# Reading a Designed Interface, Edit by Edit

The target is the Gnk2-homologous domain-containing protein.

Target sequence: MGKTIHQLQIFLQTNVTNMPYSNYLAISSVFFFLFSSSFFFSTKATPIYTSHVCTDSTKNQPNTTFQTNLNLLLSSLSSLSSNATEPTQFYKTTIATETPNPVKGLFLCRGDTLASACYDCVTTAATDLKRWCPVQKEAIIWYDVCMVRYSNHYLNNIVPKLRM

Starting binder sequence: MTPKEYKEKLQEAVEEIKEYLEENKDYLKPSSLAFYNARVDSIQEQIDSVDPDDEENYPELQQIQQILNRILSNVQARIAAGKAAAAQ

Predicted starting complex, target first:
Amino acid sequence: MGKTIHQLQIFLQTNVTNMPYSNYLAISSVFFFLFSSSFFFSTKATPIYTSHVCTDSTKNQPNTTFQTNLNLLLSSLSSLSSNATEPTQFYKTTIATETPNPVKGLFLCRGDTLASACYDCVTTAATDLKRWCPVQKEAIIWYDVCMVRYSNHYLNNIVPKLRM
Amino acid sequence: MTPKEYKEKLQEAVEEIKEYLEENKDYLKPSSLAFYNARVDSIQEQIDSVDPDDEENYPELQQIQQILNRILSNVQARIAAGKAAAAQ
Repeated sequence: MGKTIHQLQIFLQTNVTNMPYSNYLAISSVFFFLFSSSFFFSTKATPIYTSHVCTDSTKNQPNTTFQTNLNLLLSSLSSLSSNATEPTQFYKTTIATETPNPVKGLFLCRGDTLASACYDCVTTAATDLKRWCPVQKEAIIWYDVCMVRYSNHYLNNIVPKLRM
Repeated sequence: MTPKEYKEKLQEAVEEIKEYLEENKDYLKPSSLAFYNARVDSIQEQIDSVDPDDEENYPELQQIQQILNRILSNVQARIAAGKAAAAQ
């Protein structure tokens, strides 16, 4: 098993390409500076982004009432995350349940994170979701220490069920 | 590597990470294991959605590989910390 993981690590660190061209030294220099600048300019509380998905089925349909409820939801998740500790670094909440524009959301923090790191991550996620998914009614974002998800429908089981 | 071979390699990588997590779950806090399992399930869905016959998707496969590399590095660090704590 350890040797299998070493082989996997080697593969994942390999540059995979269909093309033999690798003459982008200027690009490498830019990437190095960008990583260094981000690290030095970021506060120590800034989480490391990994990926996000904006669900395209709701694209180009802004709804100011939904957006207001989403802002309330994301603010609520940020507040809840400030008290997140083992075993309950997972929270789910709903805004505007009995209206035409409900929004449901949740966060999950990695179990070895302090409540302050969880808070910083969920708060950053809330900002980035509003920036990167401005018109979608469903989205998910992942960082190295947390994830945040929202939907105008029920939440599926993509997040582990801590109670069920 | 062709896009089809690349997608298959990424599928194999996901399975190996799942196995590694299961074998070492006792060195992880329960919510950390839940976090990584959810992350890997999300990546599996992303890989499954990639059409390997469309060469325009090659950069998405490269992005998935970068994400998997970060996940593995993170998981290894957390398991190592758990092993070190157990050795105390």

Every structure and every outcome below is computed by a model that predicts how the two chains fit together; none of it has been measured in an experiment.

## 1. M1E/A38K

The first variant makes two edits: M1→E in the loop at the binder's start, and A38→K in helix 2. Together they bring a large predicted loss, and the starting design remains the incumbent. In the incumbent, M1 rests against the target's V16, while A38 only grazes the target's W142, I158 and V159. The variant is not placed reliably on the target, so there are no new contacts to read. Both edits put a charge beside largely nonpolar target residues, which probably hurts, but the pair cannot be separated.

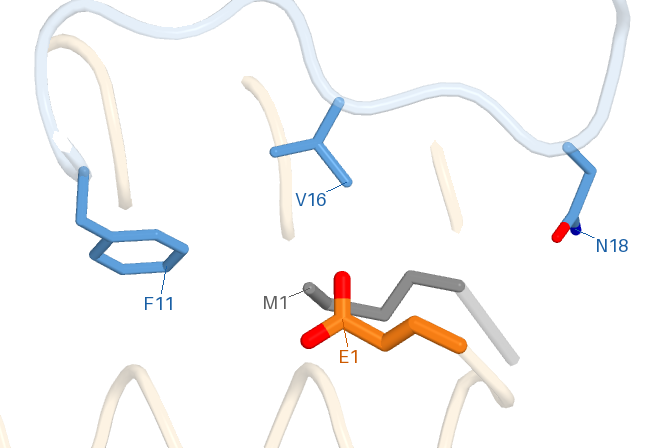
M1→E, laid onto the earlier design's pose, near the target's F11, V16 and N18; the old side chain is gray, the new one orange and the target's residues blue. Each close-up shows one of several predicted models, with close polar atoms joined by dashes; the discussion ignores those that don't recur across predictions.

## 2. I17W/F35K

This variant combines I17→W in helix 1 with F35→K in helix 2. It falls far behind the incumbent in silico, which stays in place. Before the edits, I17 sits against the target's L8, and F35 reaches a broad patch of the target: L108, R110, W142, D144, V145 and C146. Again the model gives no dependable placement afterwards. Replacing an aromatic ring with a charged chain in a patch that includes W142 and V145 is a likely cause, though I17→W may contribute.

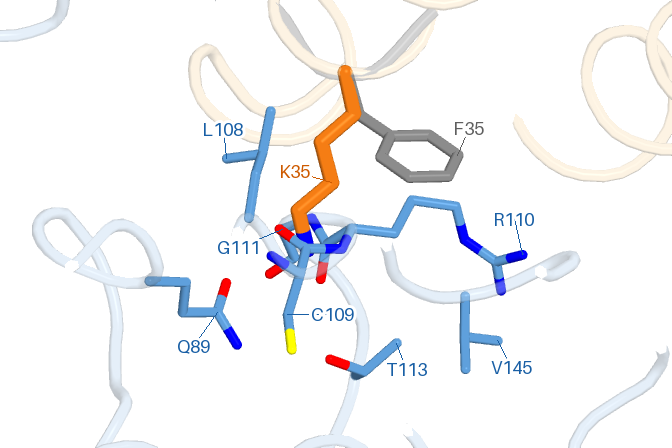
F35→K, laid onto the earlier design's pose, with the target's L108, R110, G111 and V145 among the residues drawn.

## 3. E19N/Y58F

Here E19→N in helix 1 is paired with Y58→F in helix 3. The predicted effect is close to nil, and the incumbent is kept. E19 has no steady contact with the target, and neither does N19. F58 holds the same neighbors as Y58 did, the target's V16, T17 and N18. The two side chains differ only by a hydroxyl, so an aromatic ring alone seems to be enough here. Elsewhere, K29 and S31 lose their contacts with the target's E86, with no visible cost.

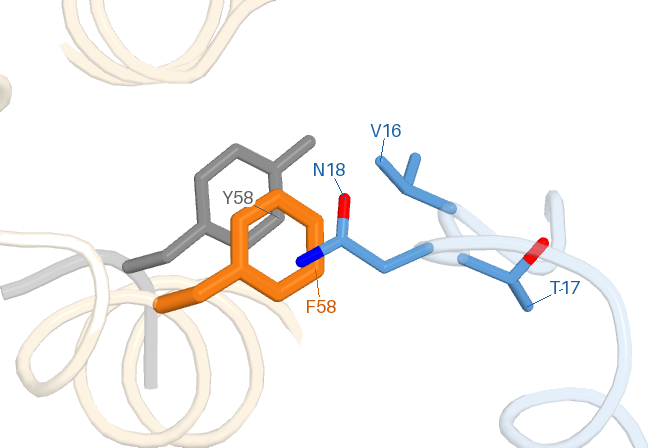
Y58→F beside the target's V16, T17 and N18.

## 4. A34E

A single edit, A34→E, changes a small side chain in helix 2 to a longer, charged one. The variant comes out level with the incumbent, which is retained. A34 makes only slight contact with the target's L108; E34 lies against the target's I158 instead. A carboxylate gains little from a nonpolar neighbor, which may be why the new contact earns nothing. The binder's E23 also loses the target's M1, and the contacts to the target's E86 vanish once more, again without a clear penalty.

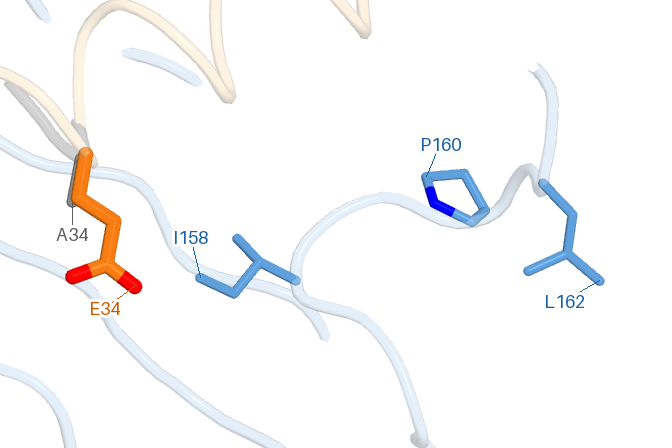
A34→E with the target's I158, P160 and L162.

## 5. E16M

E16→M swaps an acid in helix 1 for a flexible, nonpolar side chain. No real change is predicted, so the incumbent carries on. E16 lies against the target's T4 and L8; M16 keeps both and adds the target's K3. Nearby, the binder's E12 forms a salt bridge with that same K3. Against these gains, E23 loses the target's M1, and K29 and S31 lose E86. The contacts do not say why the balance comes out even, but position 16 evidently accepts either side chain.

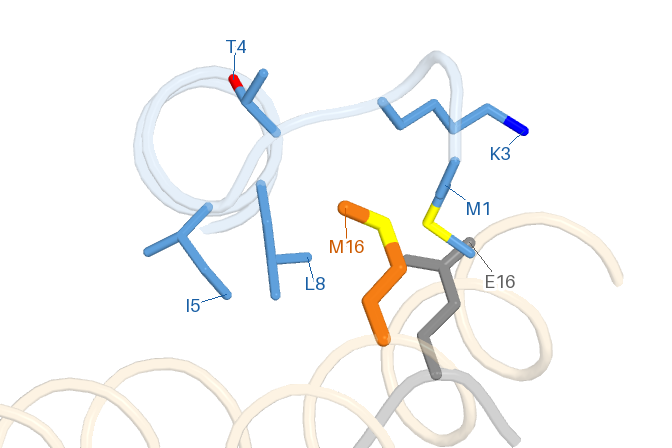
E16→M with the target's M1, K3, T4, I5 and L8.

## 6. E23K/E45K

Two acids become lysines: E23→K in helix 1 and E45→K in helix 2. The variant scarcely differs from the incumbent in silico and is not adopted. E23 touches the target's M1, a contact that K23 does not keep. E45 has no steady target contact, whereas K45 settles against the target's V159. Reversing charge matters little at either place, perhaps because neither acid is paired with an opposite charge on the target.

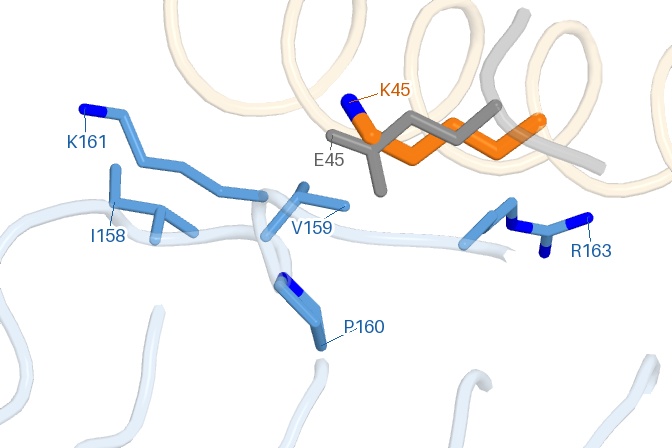
E45→K with the target's I158, V159, P160, K161 and R163.

## 7. K9E/S42F

This variant joins K9→E in helix 1 with S42→F in helix 2. It brings a large predicted gain and becomes the incumbent, so both edits are carried forward. K9 rests against the target's F11; E9 keeps that contact and adds a salt bridge with the target's K3. E12 now pairs with K3 as well, and E16 hydrogen-bonds to K3's backbone. S42 touches only the target's W142, while F42 also meets V53, I140, V159, P160 and L162. A large nonpolar ring plausibly suits that greasy surface, but this variant alone cannot divide the credit between the two edits.

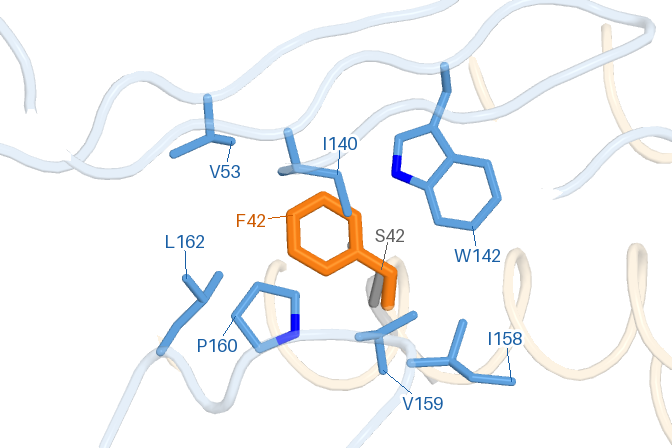
S42→F with the target's V53, I140, W142, I158, V159, P160 and L162.

## 8. R70Y/N74I

Two helix 3 edits come together: R70→Y and N74→I. The pair is expected to hurt badly, and the incumbent holds. R70 hydrogen-bonds to the backbone of the target's Y49; Y70 gives that up and lies against the target's T50. N74 just reaches the target's R110 and D144, and I74 has no steady contact. Isoleucine cannot hydrogen-bond through its side chain, so it is a poor match for those charged neighbors, which may be part of the loss. F42 also lets go of the target's P160 and L162. Which edit does the damage is not shown.

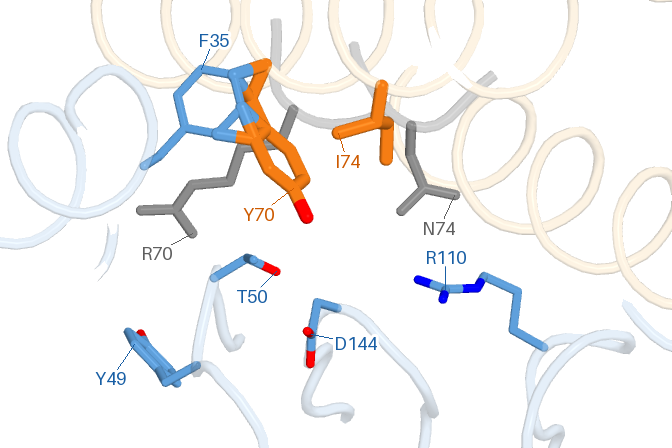
R70→Y and N74→I with the target's F35, Y49, T50, R110 and D144.

## 9. E12F/F35N

E12→F in helix 1 is tried with F35→N in helix 2. A large predicted loss follows, and the incumbent is unchanged. E12 forms a salt bridge with the target's K3, which phenylalanine cannot do. F35 covers the target's L108, R110, W142, D144, V145 and C146, and asparagine is smaller and polar. The variant has no trustworthy placement, so the new contacts cannot be examined. Both substitutions look unfavorable on chemical grounds, and their shares stay unknown.

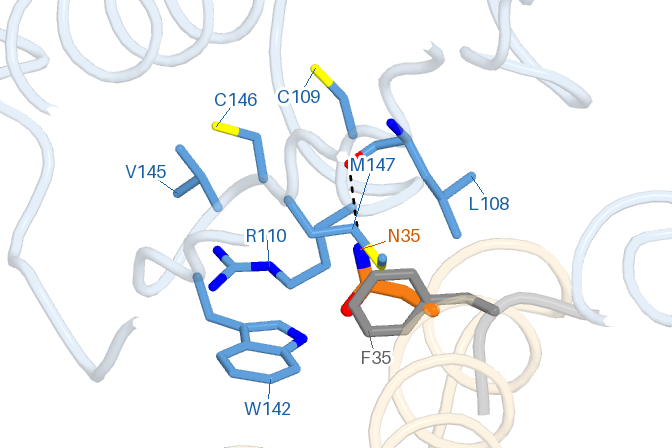
F35→N with the target's L108, C109, R110, W142, V145, C146 and M147.

## 10. F42Y

F42→Y adds one hydroxyl to the ring in helix 2. For so small an edit the predicted loss is large, and F42 stays in the incumbent. Y42 keeps the target's I140, W142, V159, P160 and L162 but loses V53. The likeliest reason is polarity: a hydroxyl among mostly nonpolar target residues may cost more than it returns. Since this is a single edit, the loss belongs to position 42. It also shows that a nearly full set of contacts does not guarantee a good prediction.

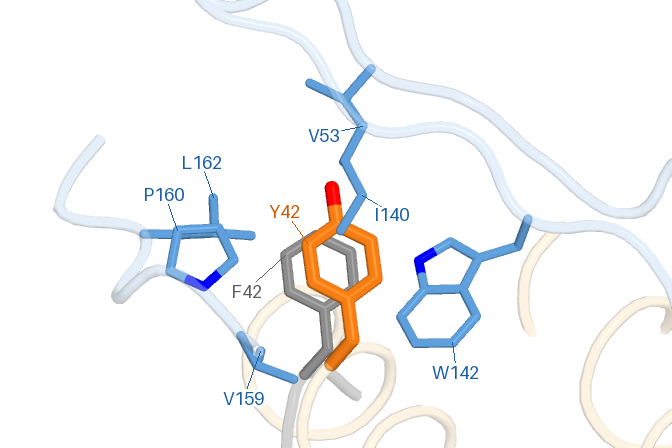
F42→Y with the target's V53, I140, W142, V159, P160 and L162.

## 11. E12F/F35Q

E12→F returns, this time alongside F35→Q in helix 2. The variant greatly underperforms the incumbent in silico and is dropped. Glutamine is longer than asparagine but still polar, and it replaces the same aromatic contact with the target's L108, R110, W142, D144, V145 and C146. The salt bridge from E12 to the target's K3 is also given up. No reliable placement emerges. Extra length does not appear to rescue a polar residue at 35, although E12→F clouds that reading.

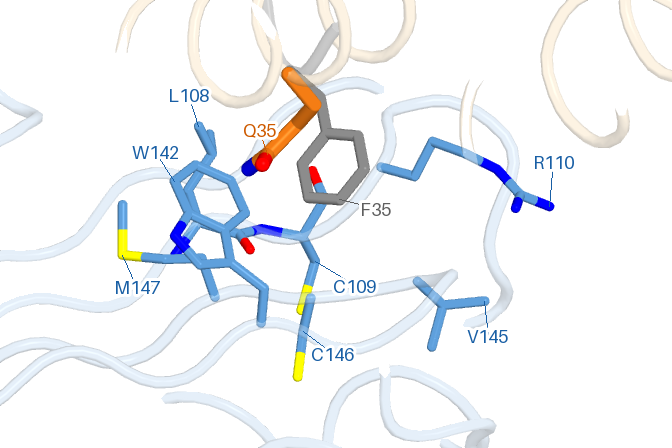
F35→Q, laid onto the earlier design's pose, with the target's L108, C109, R110, W142, V145, C146 and M147.

## 12. R70H

R70→H is a lone edit in helix 3. The prediction hardly moves, and the incumbent keeps its arginine. The hydrogen bond from R70 to the backbone of the target's Y49 disappears, and H70 rests against the target's T50, as Y70 did in the variant with N74→I. Losing the bond to Y49 is therefore not enough, by itself, to explain that earlier large loss. N74→I, the tyrosine itself or the combination remains a possible cause.

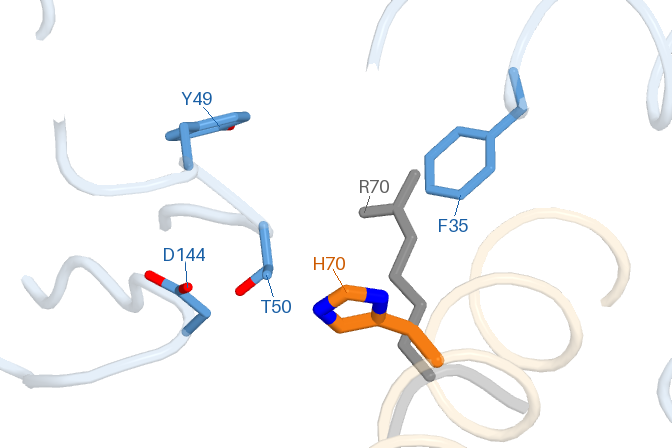
R70→H with the target's F35, Y49, T50 and D144.

## 13. Y58H

Y58→H puts a smaller, more polar ring in helix 3. It performs about as well as the incumbent in silico, without replacing it. Y58 touches the target's V16, T17 and N18 and hydrogen-bonds to the backbone of T17 and N18; H58 has no steady contact at all. The binder's M1 and Q62 lose their hold on this stretch too. So many losses with so little effect suggest that this edge contributes modestly to the prediction, though the contacts do not explain why.

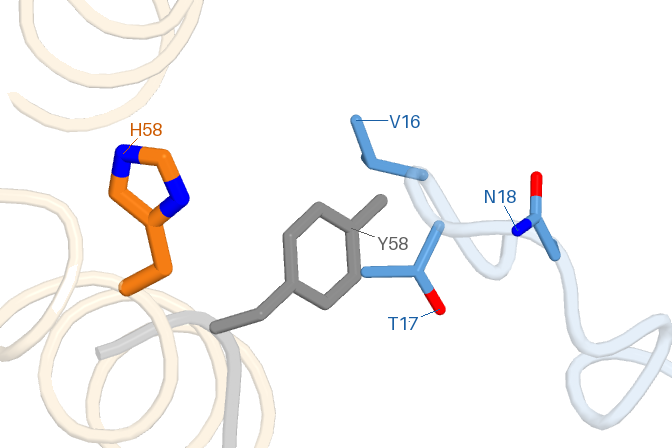
Y58→H with the target's V16, T17 and N18.

## 14. F42S

F42→S restores the starting design's serine in helix 2 while leaving E9 in place. The predicted loss is large, and the incumbent keeps F42. S42 still touches the target's W142 and V159 but no longer reaches V53, I140, P160 or L162. A small, polar side chain probably cannot cover this nonpolar surface. The result also clarifies the earlier K9→E/S42→F gain: with E9 present and F42 removed, most of the advantage appears to go, so F42 is essential to it.

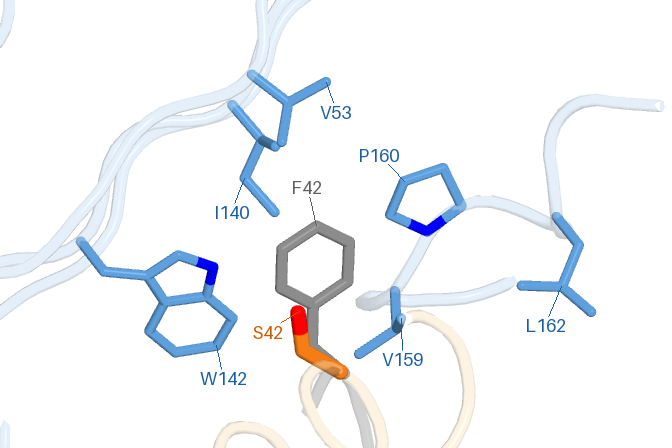
F42→S with the target's V53, I140, W142, V159, P160 and L162.

## 15. Y20F/Y58F

Two tyrosines lose their hydroxyls: Y20→F in helix 1 and Y58→F in helix 3. The outcome is practically flat, and the incumbent is not replaced. F20 stays against the target's I5, just as Y20 did. F58 keeps the target's V16 but loses T17 and N18, along with the hydrogen bonds to their backbone. Those bonds seem to add little to the prediction, in line with the other edits tried at 58.

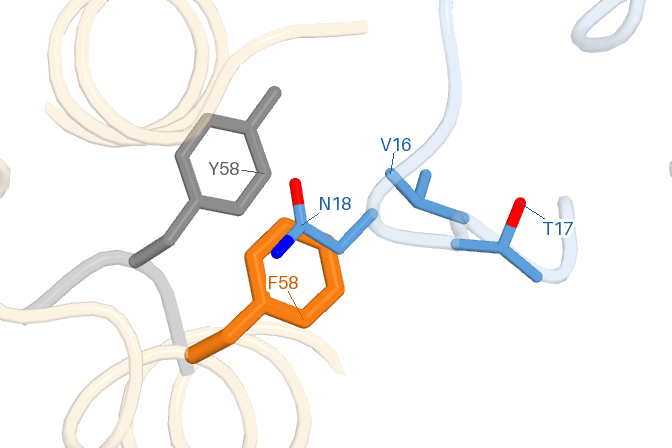
Y58→F with the target's V16, T17 and N18.

## 16. S31L

S31→L replaces a small polar side chain at the start of helix 2 with a larger nonpolar one. It outperforms the incumbent in silico by a plain margin and takes its place, so L31 is carried forward. S31 has only marginal contact with the target's G111; L31 lies against the target's Q89. F35 adds the target's M147, and R70 forms a salt bridge with D144. The greater nonpolar bulk probably helps. F42 meanwhile loses V159, P160 and L162, so those contacts are evidently not indispensable.

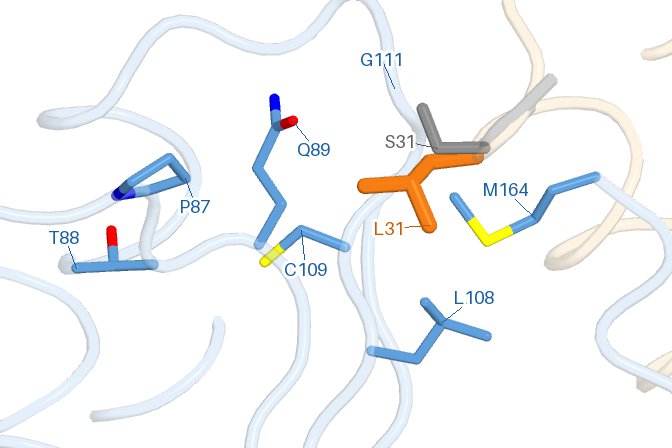
S31→L with the target's P87, T88, Q89, L108, C109, G111 and M164.

## 17. P30Y/R70L

P30→Y in helix 2 is combined with R70→L in helix 3. A plain loss is predicted, and the incumbent stands. P30 touches the target's M164; Y30 exchanges that for hydrogen bonds to the backbone of the target's K161 and L162. R70 has a salt bridge with the target's D144, and L70 has no steady contact. N74 also loses its hydrogen bond to D144. Removing a positive charge that pairs with an acid is a reasonable suspect, but P30→Y may share the blame.

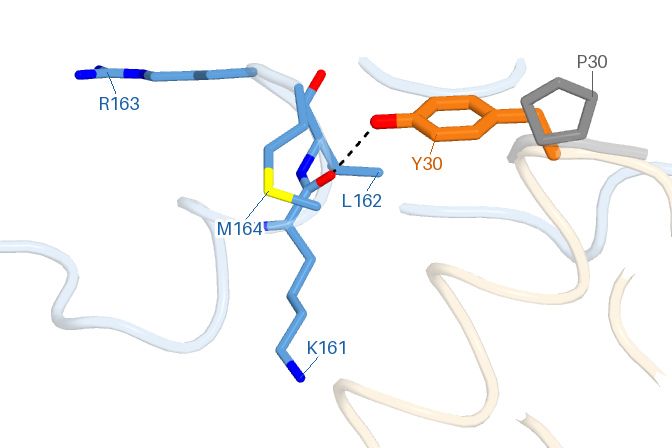
P30→Y with the target's K161, L162, R163 and M164.

## 18. R39H/R78E

This variant changes R39→H in helix 2 and R78→E in helix 3. It is expected to help, by a plain margin, and both edits enter the incumbent. R39 hydrogen-bonds to the target's S51 and lies against W142; H39 drops the bond, keeps W142 and adds T50. R78 sits near the like-charged R110 while forming a salt bridge with D112, whereas E78 sits near D112, now a like charge. That exchange does not explain a gain. The improvement may owe something to H39's aromatic ring beside W142, or to Y36's new hydrogen bond with R110, but the edits are not separated.

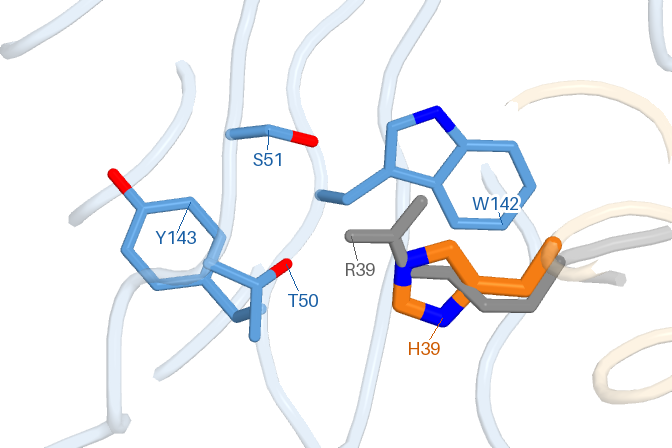
R39→H with the target's T50, S51, W142 and Y143.

## The resulting design

The overall best is this incumbent, which carries K9→E, S31→L, R39→H, S42→F and R78→E. Its predicted advantage over the starting design is large, and its modelled interface is confident.

Final binder sequence: MTPKEYKEELQEAVEEIKEYLEENKDYLKPLSLAFYNAHVDFIQEQIDSVDPDDEENYPELQQIQQILNRILSNVQAEIAAGKAAAAQ

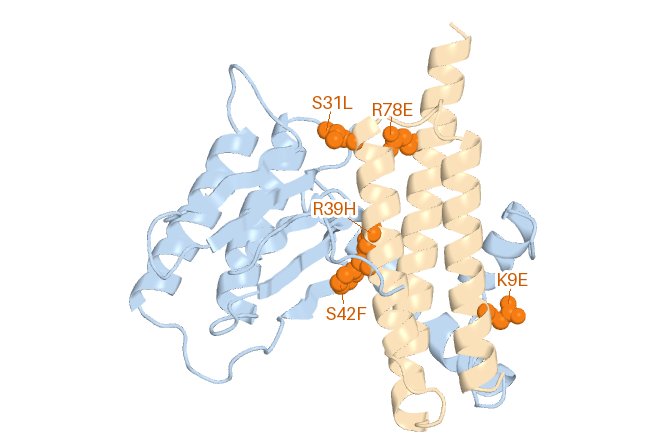
The whole final complex, with the target pale blue, the binder pale orange and the side chains that differ from the start shown as orange spheres.

## What this target wants from a binder

The predictions put the clearest demand on helix 2. Position 42 favors phenylalanine against the target's V53, I140 and W142; serine and tyrosine each bring a large loss on their own, so polarity is best avoided there. Position 35 appears to want its phenylalanine too. Lysine, asparagine and glutamine all accompany large losses, though always with a second edit. At 31, leucine is favored over serine.

On helix 1, acids at 9 and 12 suit the target's K3, but their separate worth is untested, and 16 accepts glutamate or methionine. On helix 3, position 58 is forgiving. Position 70 tolerates histidine, while its tyrosine and leucine variants lose only in company with other edits. H39 and E78 are favored as a pair, with the credit undivided.

The broader lesson is to match nonpolar surface with nonpolar bulk, to place acids near K3, and to judge a contact by what happens when it is lost, not by its presence alone.